Client: One arginine on Alba, the DNA/RNA-binding protein of Sulfolobus acidocaldarius, is ringed by loops from both chains of my antibody Fv.

The target sequence is: MSSGATPSNVVLVGKKPVMNYVLAALTLLNQGVSEITIKARGRAISKAVDTVEIVRNRFLPDKIEVKEIRIGSQVVTSQDGRQSRVSTIEIGIRKKA

The starting Fv is: VH: EVQLVQSGAEVKKPGESLKISCKGSGYSSTDYNIGWVRQMPGKGLEWMGYILAKSGFTRYSEKFKVQVTISADKSISTAYLQWSSLKASDTAMYYCARFNILYSPTFLLDVWGQGTLVTVSS VL: DIVMTQTPLSLSVTPGQPASISCRSSQSLSNRLFPNQLHWYLQKPGQSPQLLIYEVSNRYSGVPDRFSGSGSGTDFTLKISRVEAEDVGVYYCMQGLQTPGTFGQGTKVEIK

Co-folded model of the target and the binder:
């Protein structure tokens, strides 16, 4: 059964400023998590890429590698019951040894 | 309005431990990010490392990695620089300085403490 | 680490005359997310360093307009149009692109 909660190694990028997600990623990496996944959908996708780039280029230069990038789509339901398809991204990053 | 006040000068012997402090006022706890800068006698400025107090994330320049520990107690807005075993070569002025990277793309040290002179002599 | 190189390391200036300090970085200090990550600091005798110019050319609050910065990419310049006695001290450039930042060696400015 899939969990409805965010796994401890996932950062879900949404409407907040990009630095909130950068801080979340740095917090996980600082706590000893060696691999994390940055997830986003729709308009937040660019922010997810920015989150990864800021982490690996500014805060942890030469310490982070991008493992895997997955793209896709999903159906979402608005408050009025309408359904639409939005693009998705999942970016895996890990500490280098 | 932001102010940083550092602990007083220290005279120590090689092998002794030391923890110096940098207490901030005039800003919110979410903005408490402190860098430490060393200035050896007659020499230039060297950024040693920093802490993002909200997350506890620290990063050190390679030169200072494993030589010092940077920590913070955000409940009292205080950052620390700590040695487990001082060397004569640690004799220097140590500055703390504030930066705010969480709400700005610009990474700079805009408010500085008064400095803590550490003298290590045998 | 990004290496910051200042020239000259020392500068003796007649009061009222201009001064110019160069700073070169080992790589570009600007990208799409973080443009112009070069800052200038002044350390007056016996004092803590103070921010002078940020993002290449922006004067920090309270800094006289005789101070100006310019440059791009890897080459940057700080100019003082008319040096005054209060401008004596050591000037440092610093890169803010990667953390922790990196200072240049410093340029000591004296009045002759």
């Amino acid at each position: 059964m899939s969990s409805g909660a965010t796994p401890s190694n996932v950062v879900l990028v949404g409407k907040k400023p990009v630095m909130n997600y950068v801080l979340a990623a740095l917090t996980l990496l600082n706590q000893g998590v060696s691999e994390i996944t940055i997830k986003a959908r729709g308009r937040a996708i660019s922010k997810a890429v920015d989150t990864v780039e800021i982490v690996r280029n500014r805060f942890l230069p030469d310490k982070i590698e991008v493992k895997e990038i997955r793209i896709g789509s999903q159906v979402v339901t608005s408050q009025d019951g309408r359904q639409s398809r939005v693009s998705t991204i999942e970016i895996g990053i890990r500490k280098k040894a | 309005e932001v102010q940083l006040v550092q602990s007083g000068a220290e005279v120590k012997k090689p092998g002794e431990s030391l923890k110096i402090s940098c207490k901030g006022s005039g800003y919110s706890s979410t903005d408490y990010n402190i860098g430490w800068v060393r200035q050896m006698p007659g020499k230039g400025l060297e950024w040693m490392g920093y802490i993002l107090a909200k997350s506890g994330f620290t990063r050190y320049s390679e030169k200072f990695k494993v030589q010092v520990t940077i920590s913070a107690d955000k409940s009292i807005s205080t950052a620390y620089l700590q040695w487990s075993s001082l060397k004569a070569s640690d004799t220097a002025m140590y500055y703390c300085a504030r930066f705010n990277i969480l709400y700005s793309p610009t990474f700079l040290l805009d408010v500085w403490g008064q400095g803590t002179l550490v003298t290590v002599s045998s | 680490d990004i290496v910051m190189t200042q020239t000259p390391l020392s500068l003796s200036v007649t009061p009222g005359q201009p001064a110019s300090i160069s700073c070169r970085s080992s790589q570009s200090l600007s990208n799409r997310l973080f443009p112009n990550q070069l800052h200038w600091y002044l350390q007056k005798p016996g004092q803590s360093p103070q921010l002078l110019i940020y993002e290449v050319s922006n004067r920090y609050s309270g800094v006289p307009d005789r101070f100006s910065g310019s440059g791009s990419g890897t080459d940057f310049t700080l100019k003082i149009s008319r040096v005054e006695a209060e401008d004596v001290g050591v000037y440092y450039c610093m890169q803010g692109l990667q953390t922790p930042g990196t200072f240049g060696q410093g340029t000591k400015v004296e009045i002759k």

Consultant: That is Alba's Arg58, numbering each chain sequentially and without an antibody scheme. CDR-H3, CDR-L1 and CDR-L3 all hydrogen-bond to it, while CDR-H2 lies along Alba's helix from Leu23 to Asn30. Every structure and outcome here is computed, with nothing measured.

Client: VH Lys54 rests against Alba's Leu23. Would you expect K54G to help engagement?

Consultant: No, it is predicted to hinder it, though with some doubt, so the parent stays. Glycine makes no lasting contact, and losing the lysine's hydrocarbon stem against the leucine may be the cost.

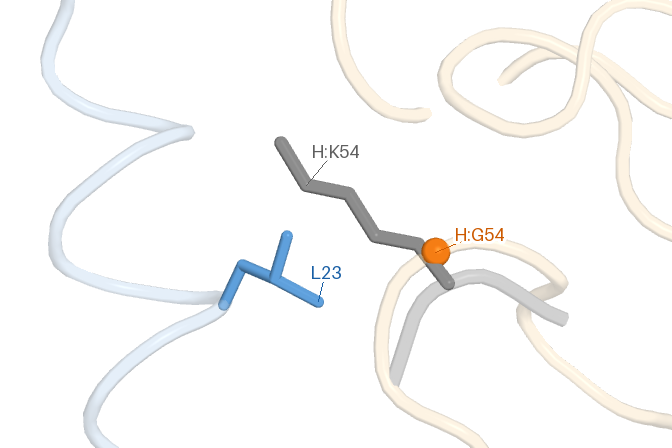
VH K54G beside Alba's Leu23, with the old side chain gray, the new one orange and target residues blue. Each close-up shows one of several predicted models, with close polar atoms joined by dashes; only those that persist from model to model count as bonds in the text.

Client: VL Leu97 hydrogen-bonds through its backbone to Alba's Arg58. What is the net effect of L97F?

Consultant: A predicted gain in binding, so this variant becomes the parent. The backbone bond persists, and VL Thr99 now meets Alba's Phe59. The ring gains no contact itself, so it may act indirectly through the loop's position.

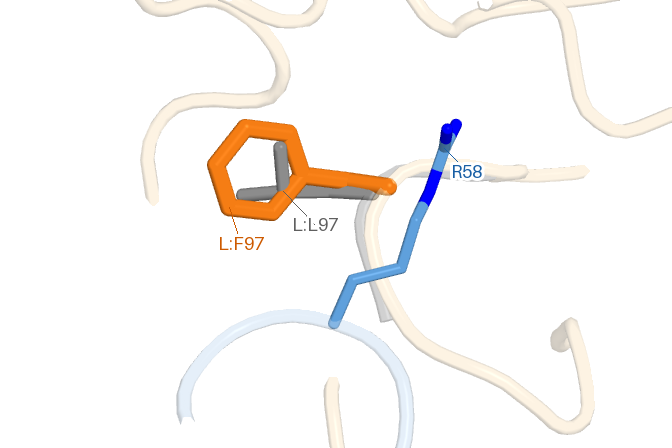
VL L97F with Alba's Arg58.

Client: The backbone of VL Gly96 also bonds to that arginine. Does G96A sacrifice binding strength?

Consultant: Yes, predicted strength drops, and glycine stays. Alanine keeps the bond, but VH Gly56 and Phe57 lose Alba's Asn30. The added methyl may shift how the whole Fv sits.

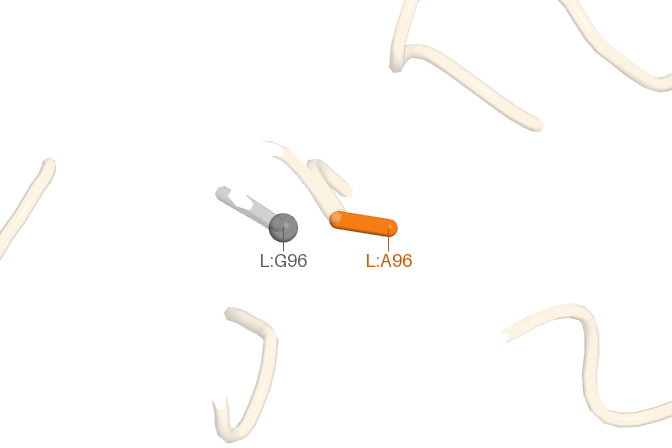
VL G96A, with no target residue close enough to draw.

Client: In this parent VH Lys54 has no stable contact, and VL Gly96 has its bond to Alba's Arg58. Is VH K54Q with VL G96S worth synthesizing for tighter binding?

Consultant: Probably not; predicted binding looks unchanged, and the parent stands. Gln54 grazes Alba's Leu23, and Ser96 keeps the bond. Packing on Alba's Phe59 grows while hydrogen bonds elsewhere disappear, perhaps an even trade. In this pairing, at least, VL position 96 tolerates a side chain.

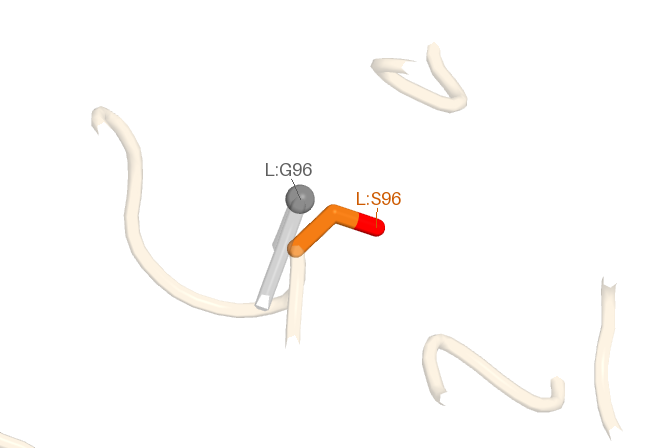
VL G96S, with no target residue within drawing range.

Client: VL Phe34 lies against Alba's Ile54 and Arg58, and VL Gln98 against its Pro61. Does binding rise after F34E with Q98W?

Consultant: No, it is predicted to fall sharply, and neither edit is kept. No reliable pose emerges, so there are no new contacts to read. Putting a charge beside the nonpolar isoleucine is a plausible cause, but so is the tryptophan's bulk.

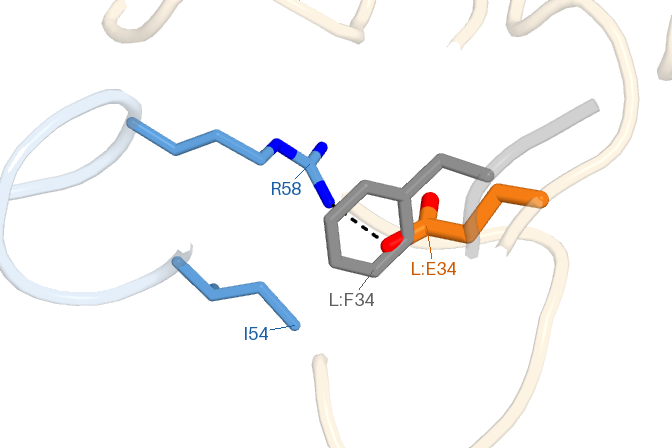
VL F34E with Alba's Ile54 and Arg58, the old binder overlaid on the new pose.

Client: VH Pro105 makes a backbone bond to Alba's Arg58, and VL Arg32 a salt bridge to its Asp50. Should VH P105Y with VL R32K help engagement?

Consultant: No, the pair is expected to hinder it and is dropped. Tyr105 keeps the bond and reaches Alba's Val18, Met19 and Ile54, but Lys32 loses the bridge and VL Phe34 leaves that isoleucine. The new packing may not repay a loosened CDR-L1, though either edit could be responsible.

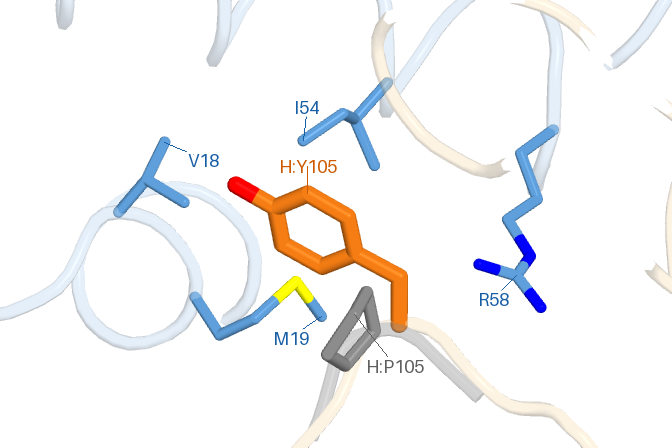
VH P105Y with Alba's Val18, Met19, Ile54 and Arg58.

Client: VH Ser55 touches Alba's Thr27 and bonds by its backbone to Asn30, while VH Thr106 only brushes Alba's Arg58. What is the net effect of S55A with T106S?

Consultant: A net gain in predicted binding, giving a new parent. Ala55 stays on Thr27 without the bond, and Ser106 still brushes Arg58. VH Leu52 now meets Alba's Leu23 and Phe59, and VH Phe57 also reaches Phe59. Smaller side chains may let the loops settle onto this nonpolar patch, but neither edit can be credited alone.

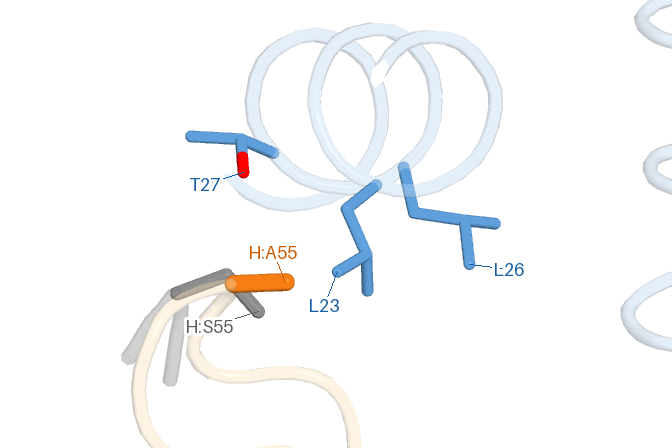
VH S55A with Alba's Leu23, Leu26 and Thr27.

Client: VL Val56, in CDR-L2, has no regular contact with Alba. Does V56I cost any strength?

Consultant: No, modelled strength is preserved, and the parent is unchanged. Isoleucine also stays clear of Alba, which probably explains why the extra carbon matters so little.

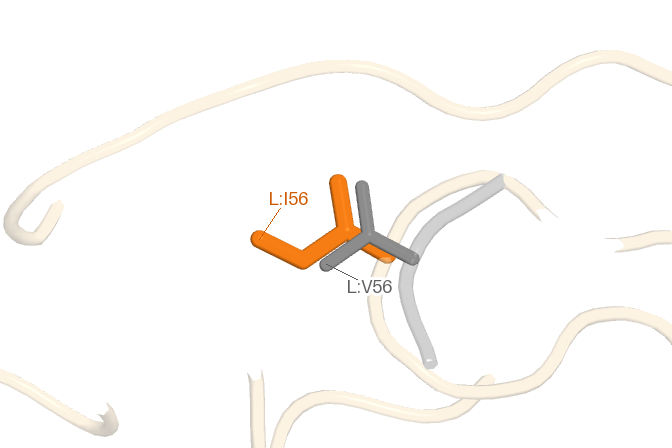
VL V56I, with no target residue near enough to show.

Client: VH Lys54 now skims Alba's Thr27, and VH Phe107 presses on its Arg58 and Phe59. Is K54Q with F107M worth making?

Consultant: No, it is predicted to bind worse, so we keep the parent. Gln54 skims the same threonine, but Met107 holds only Arg58, and VL Gln37 loses its hydrogen bond to that arginine. Lost aromatic packing on Phe59 is a reasonable suspect, though the edits are not separated.

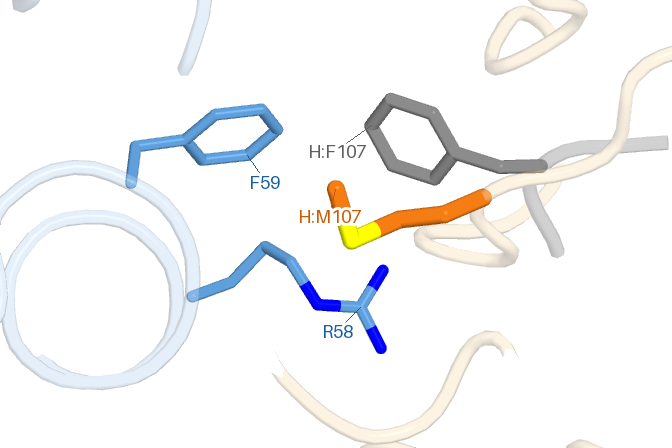
VH F107M with Alba's Arg58 and Phe59.

Client: VH Ile101 sits against Alba's Met19. Tell me whether binding rises after I101L.

Consultant: No, computed binding stays flat, and isoleucine remains. Leucine keeps Met19 and adds Alba's Phe59, while VH Leu52 loses Alba's Leu23. Either hydrophobic isomer seems to fit.

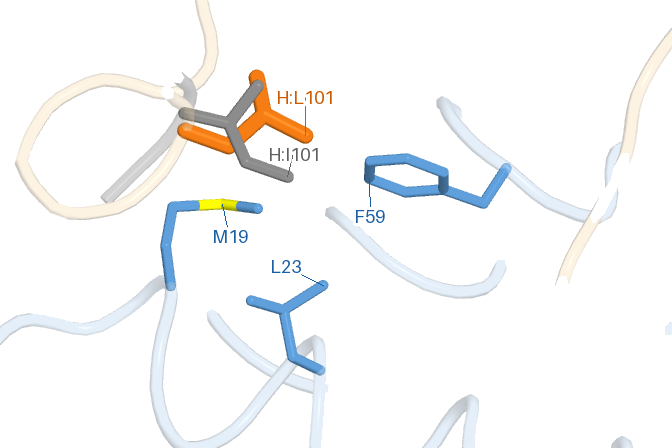
VH I101L with Alba's Met19, Leu23 and Phe59.

Client: VH Leu52 contacts Alba's Leu23 and Phe59, and VH Phe107 its Arg58 and Phe59. Would you expect L52Y with F107A to help?

Consultant: No, predicted engagement suffers greatly, and the variant is set aside. Tyr52 keeps both partners, but Ala107 loses touch with Alba, and VH Phe57 comes off Alba's Leu26 and Leu60. A gap at one position and extra bulk at the other may unsettle the hydrophobic cluster.

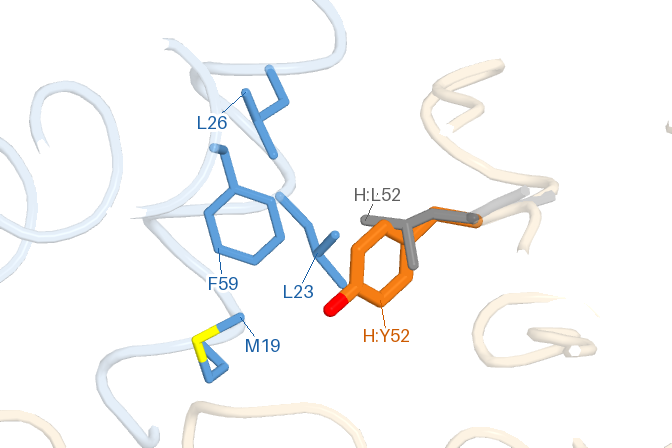
VH L52Y with Alba's Met19, Leu23, Leu26 and Phe59.

Client: VH Ala55 rests on Alba's Thr27, and VH Ser106 grazes its Arg58. Does A55Y with S106Y sacrifice strength?

Consultant: Yes, a great deal in the prediction, so the parent holds. Tyr55 moves to Alba's Leu23, Tyr106 gains nothing, and VH Leu52 and Phe57 both lose Alba's Phe59. One or both large rings may prop CDR-H2 away from that patch.

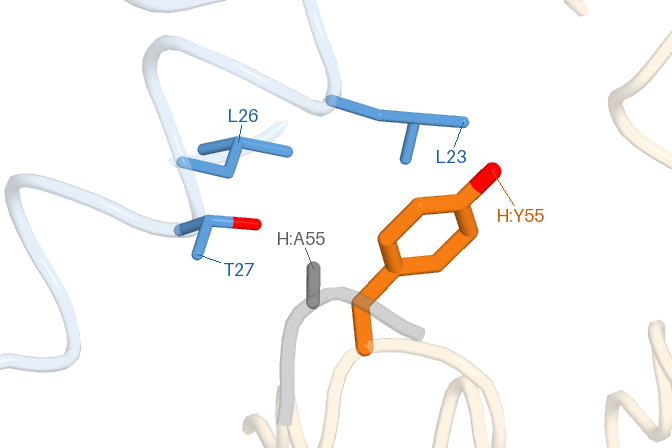
VH A55Y with Alba's Leu23, Leu26 and Thr27.

Client: Starting again from VH Ala55 on Alba's Thr27 and VH Phe107 on its Arg58 and Phe59, is A55P with F107I worth synthesizing?

Consultant: No, weaker binding is expected, and neither edit carries forward. Pro55 keeps Thr27 and adds Alba's Leu23 and a backbone bond to Asn30. However, Ile107 holds only Arg58, and VH Leu52 and Phe57 also leave Alba's Phe59. Uncovering that ring may outweigh the gains.

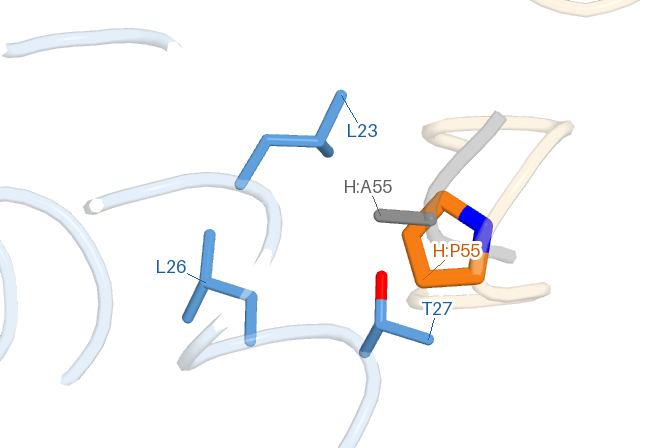
VH A55P with Alba's Leu23, Leu26 and Thr27.

Client: VH Phe57 lies across Alba's Leu26, Phe59 and Leu60, with VH Phe107 still on Arg58 and Phe59. Does binding rise after F57W with F107T?

Consultant: No, it stays level in the prediction, and the parent is retained. Trp57 keeps both leucines and trades Phe59 for Alba's Asn30, while Thr107 touches only Arg58. Contact with Phe59 thus shrinks without an evident penalty. The larger tryptophan or new VL contacts with Alba's Glu53, Asn57 and Pro61 may compensate, but the contacts do not settle it.

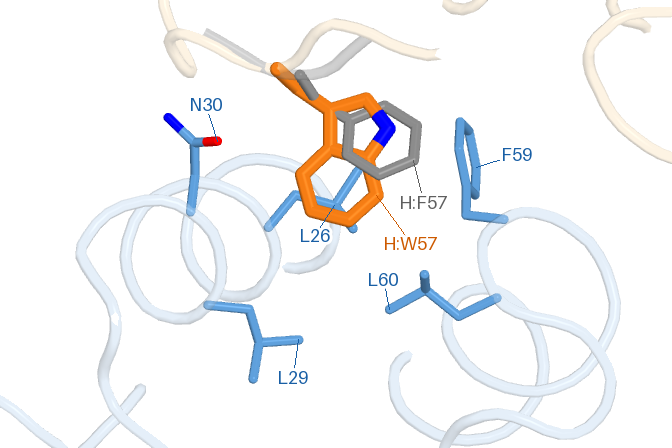
VH F57W with Alba's Leu26, Leu29, Asn30, Phe59 and Leu60.

Client: VL Asn31 has no lasting contact, and VL Phe97 now only skims Alba's Arg58. What is the net effect of N31S with F97L?

Consultant: A slight predicted gain, making this the parent. Ser31 stays off the target, and the restored Leu97 skims the arginine just as lightly. The contacts do not explain the gain, but phenylalanine at VL position 97 appears dispensable in this setting.

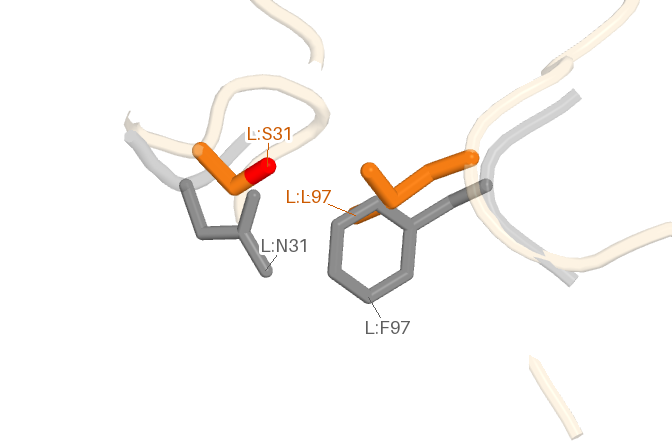
VL F97L and N31S, with no target residue close enough to draw.

Client: Which design comes out best overall?

Consultant: That variant, which differs from the start by VH S55A, VH T106S and VL N31S. It is predicted to bind far better than the starting Fv, with moderate confidence in the modelled interface.

Its sequence is: VH: EVQLVQSGAEVKKPGESLKISCKGSGYSSTDYNIGWVRQMPGKGLEWMGYILAKAGFTRYSEKFKVQVTISADKSISTAYLQWSSLKASDTAMYYCARFNILYSPSFLLDVWGQGTLVTVSS VL: DIVMTQTPLSLSVTPGQPASISCRSSQSLSSRLFPNQLHWYLQKPGQSPQLLIYEVSNRYSGVPDRFSGSGSGTDFTLKISRVEAEDVGVYYCMQGLQTPGTFGQGTKVEIK

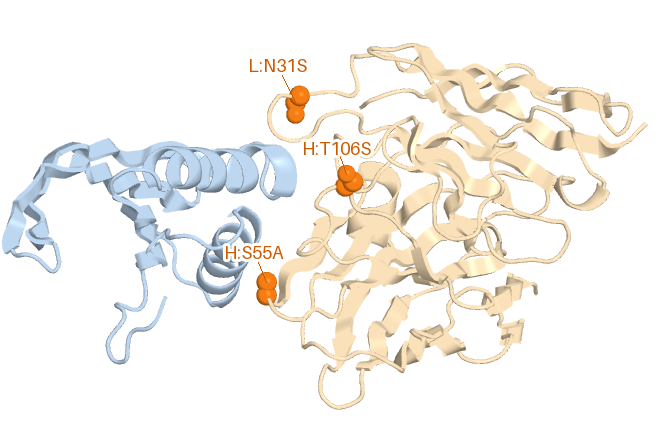
The final complex, with Alba pale blue, the Fv pale orange and side chains that differ from the start as orange spheres.

Client: What does this target want from a binder?

Consultant: The predictions favor holding Alba's Arg58 with backbone hydrogen bonds from VH Pro105 and VL Gly96, flanked by the rings of VH Phe107 and VL Phe34. They favor hydrophobic cover on its Phe59 and Leu26 from VH Leu52, Phe57 and Phe107 together, and on its Met19 and Leu23 from VH Ile101 and Leu102, with leucine also acceptable at 101. At the edges, VL Arg32 pairs with Alba's Asp50, VL Leu33 covers its Ile54, VH Arg59 bonds to its Phe59 backbone, and the CDR-H2 backbone bonds to its Asn30.

They also favor small side chains at VH 55 and 106, and disfavor paired tyrosines there or alanine at VL 96. Be wary of replacing VL Arg32, VL Phe34 or VH Phe107, although that evidence comes from paired edits, and threonine at VH 107 is tolerated alongside tryptophan at VH 57.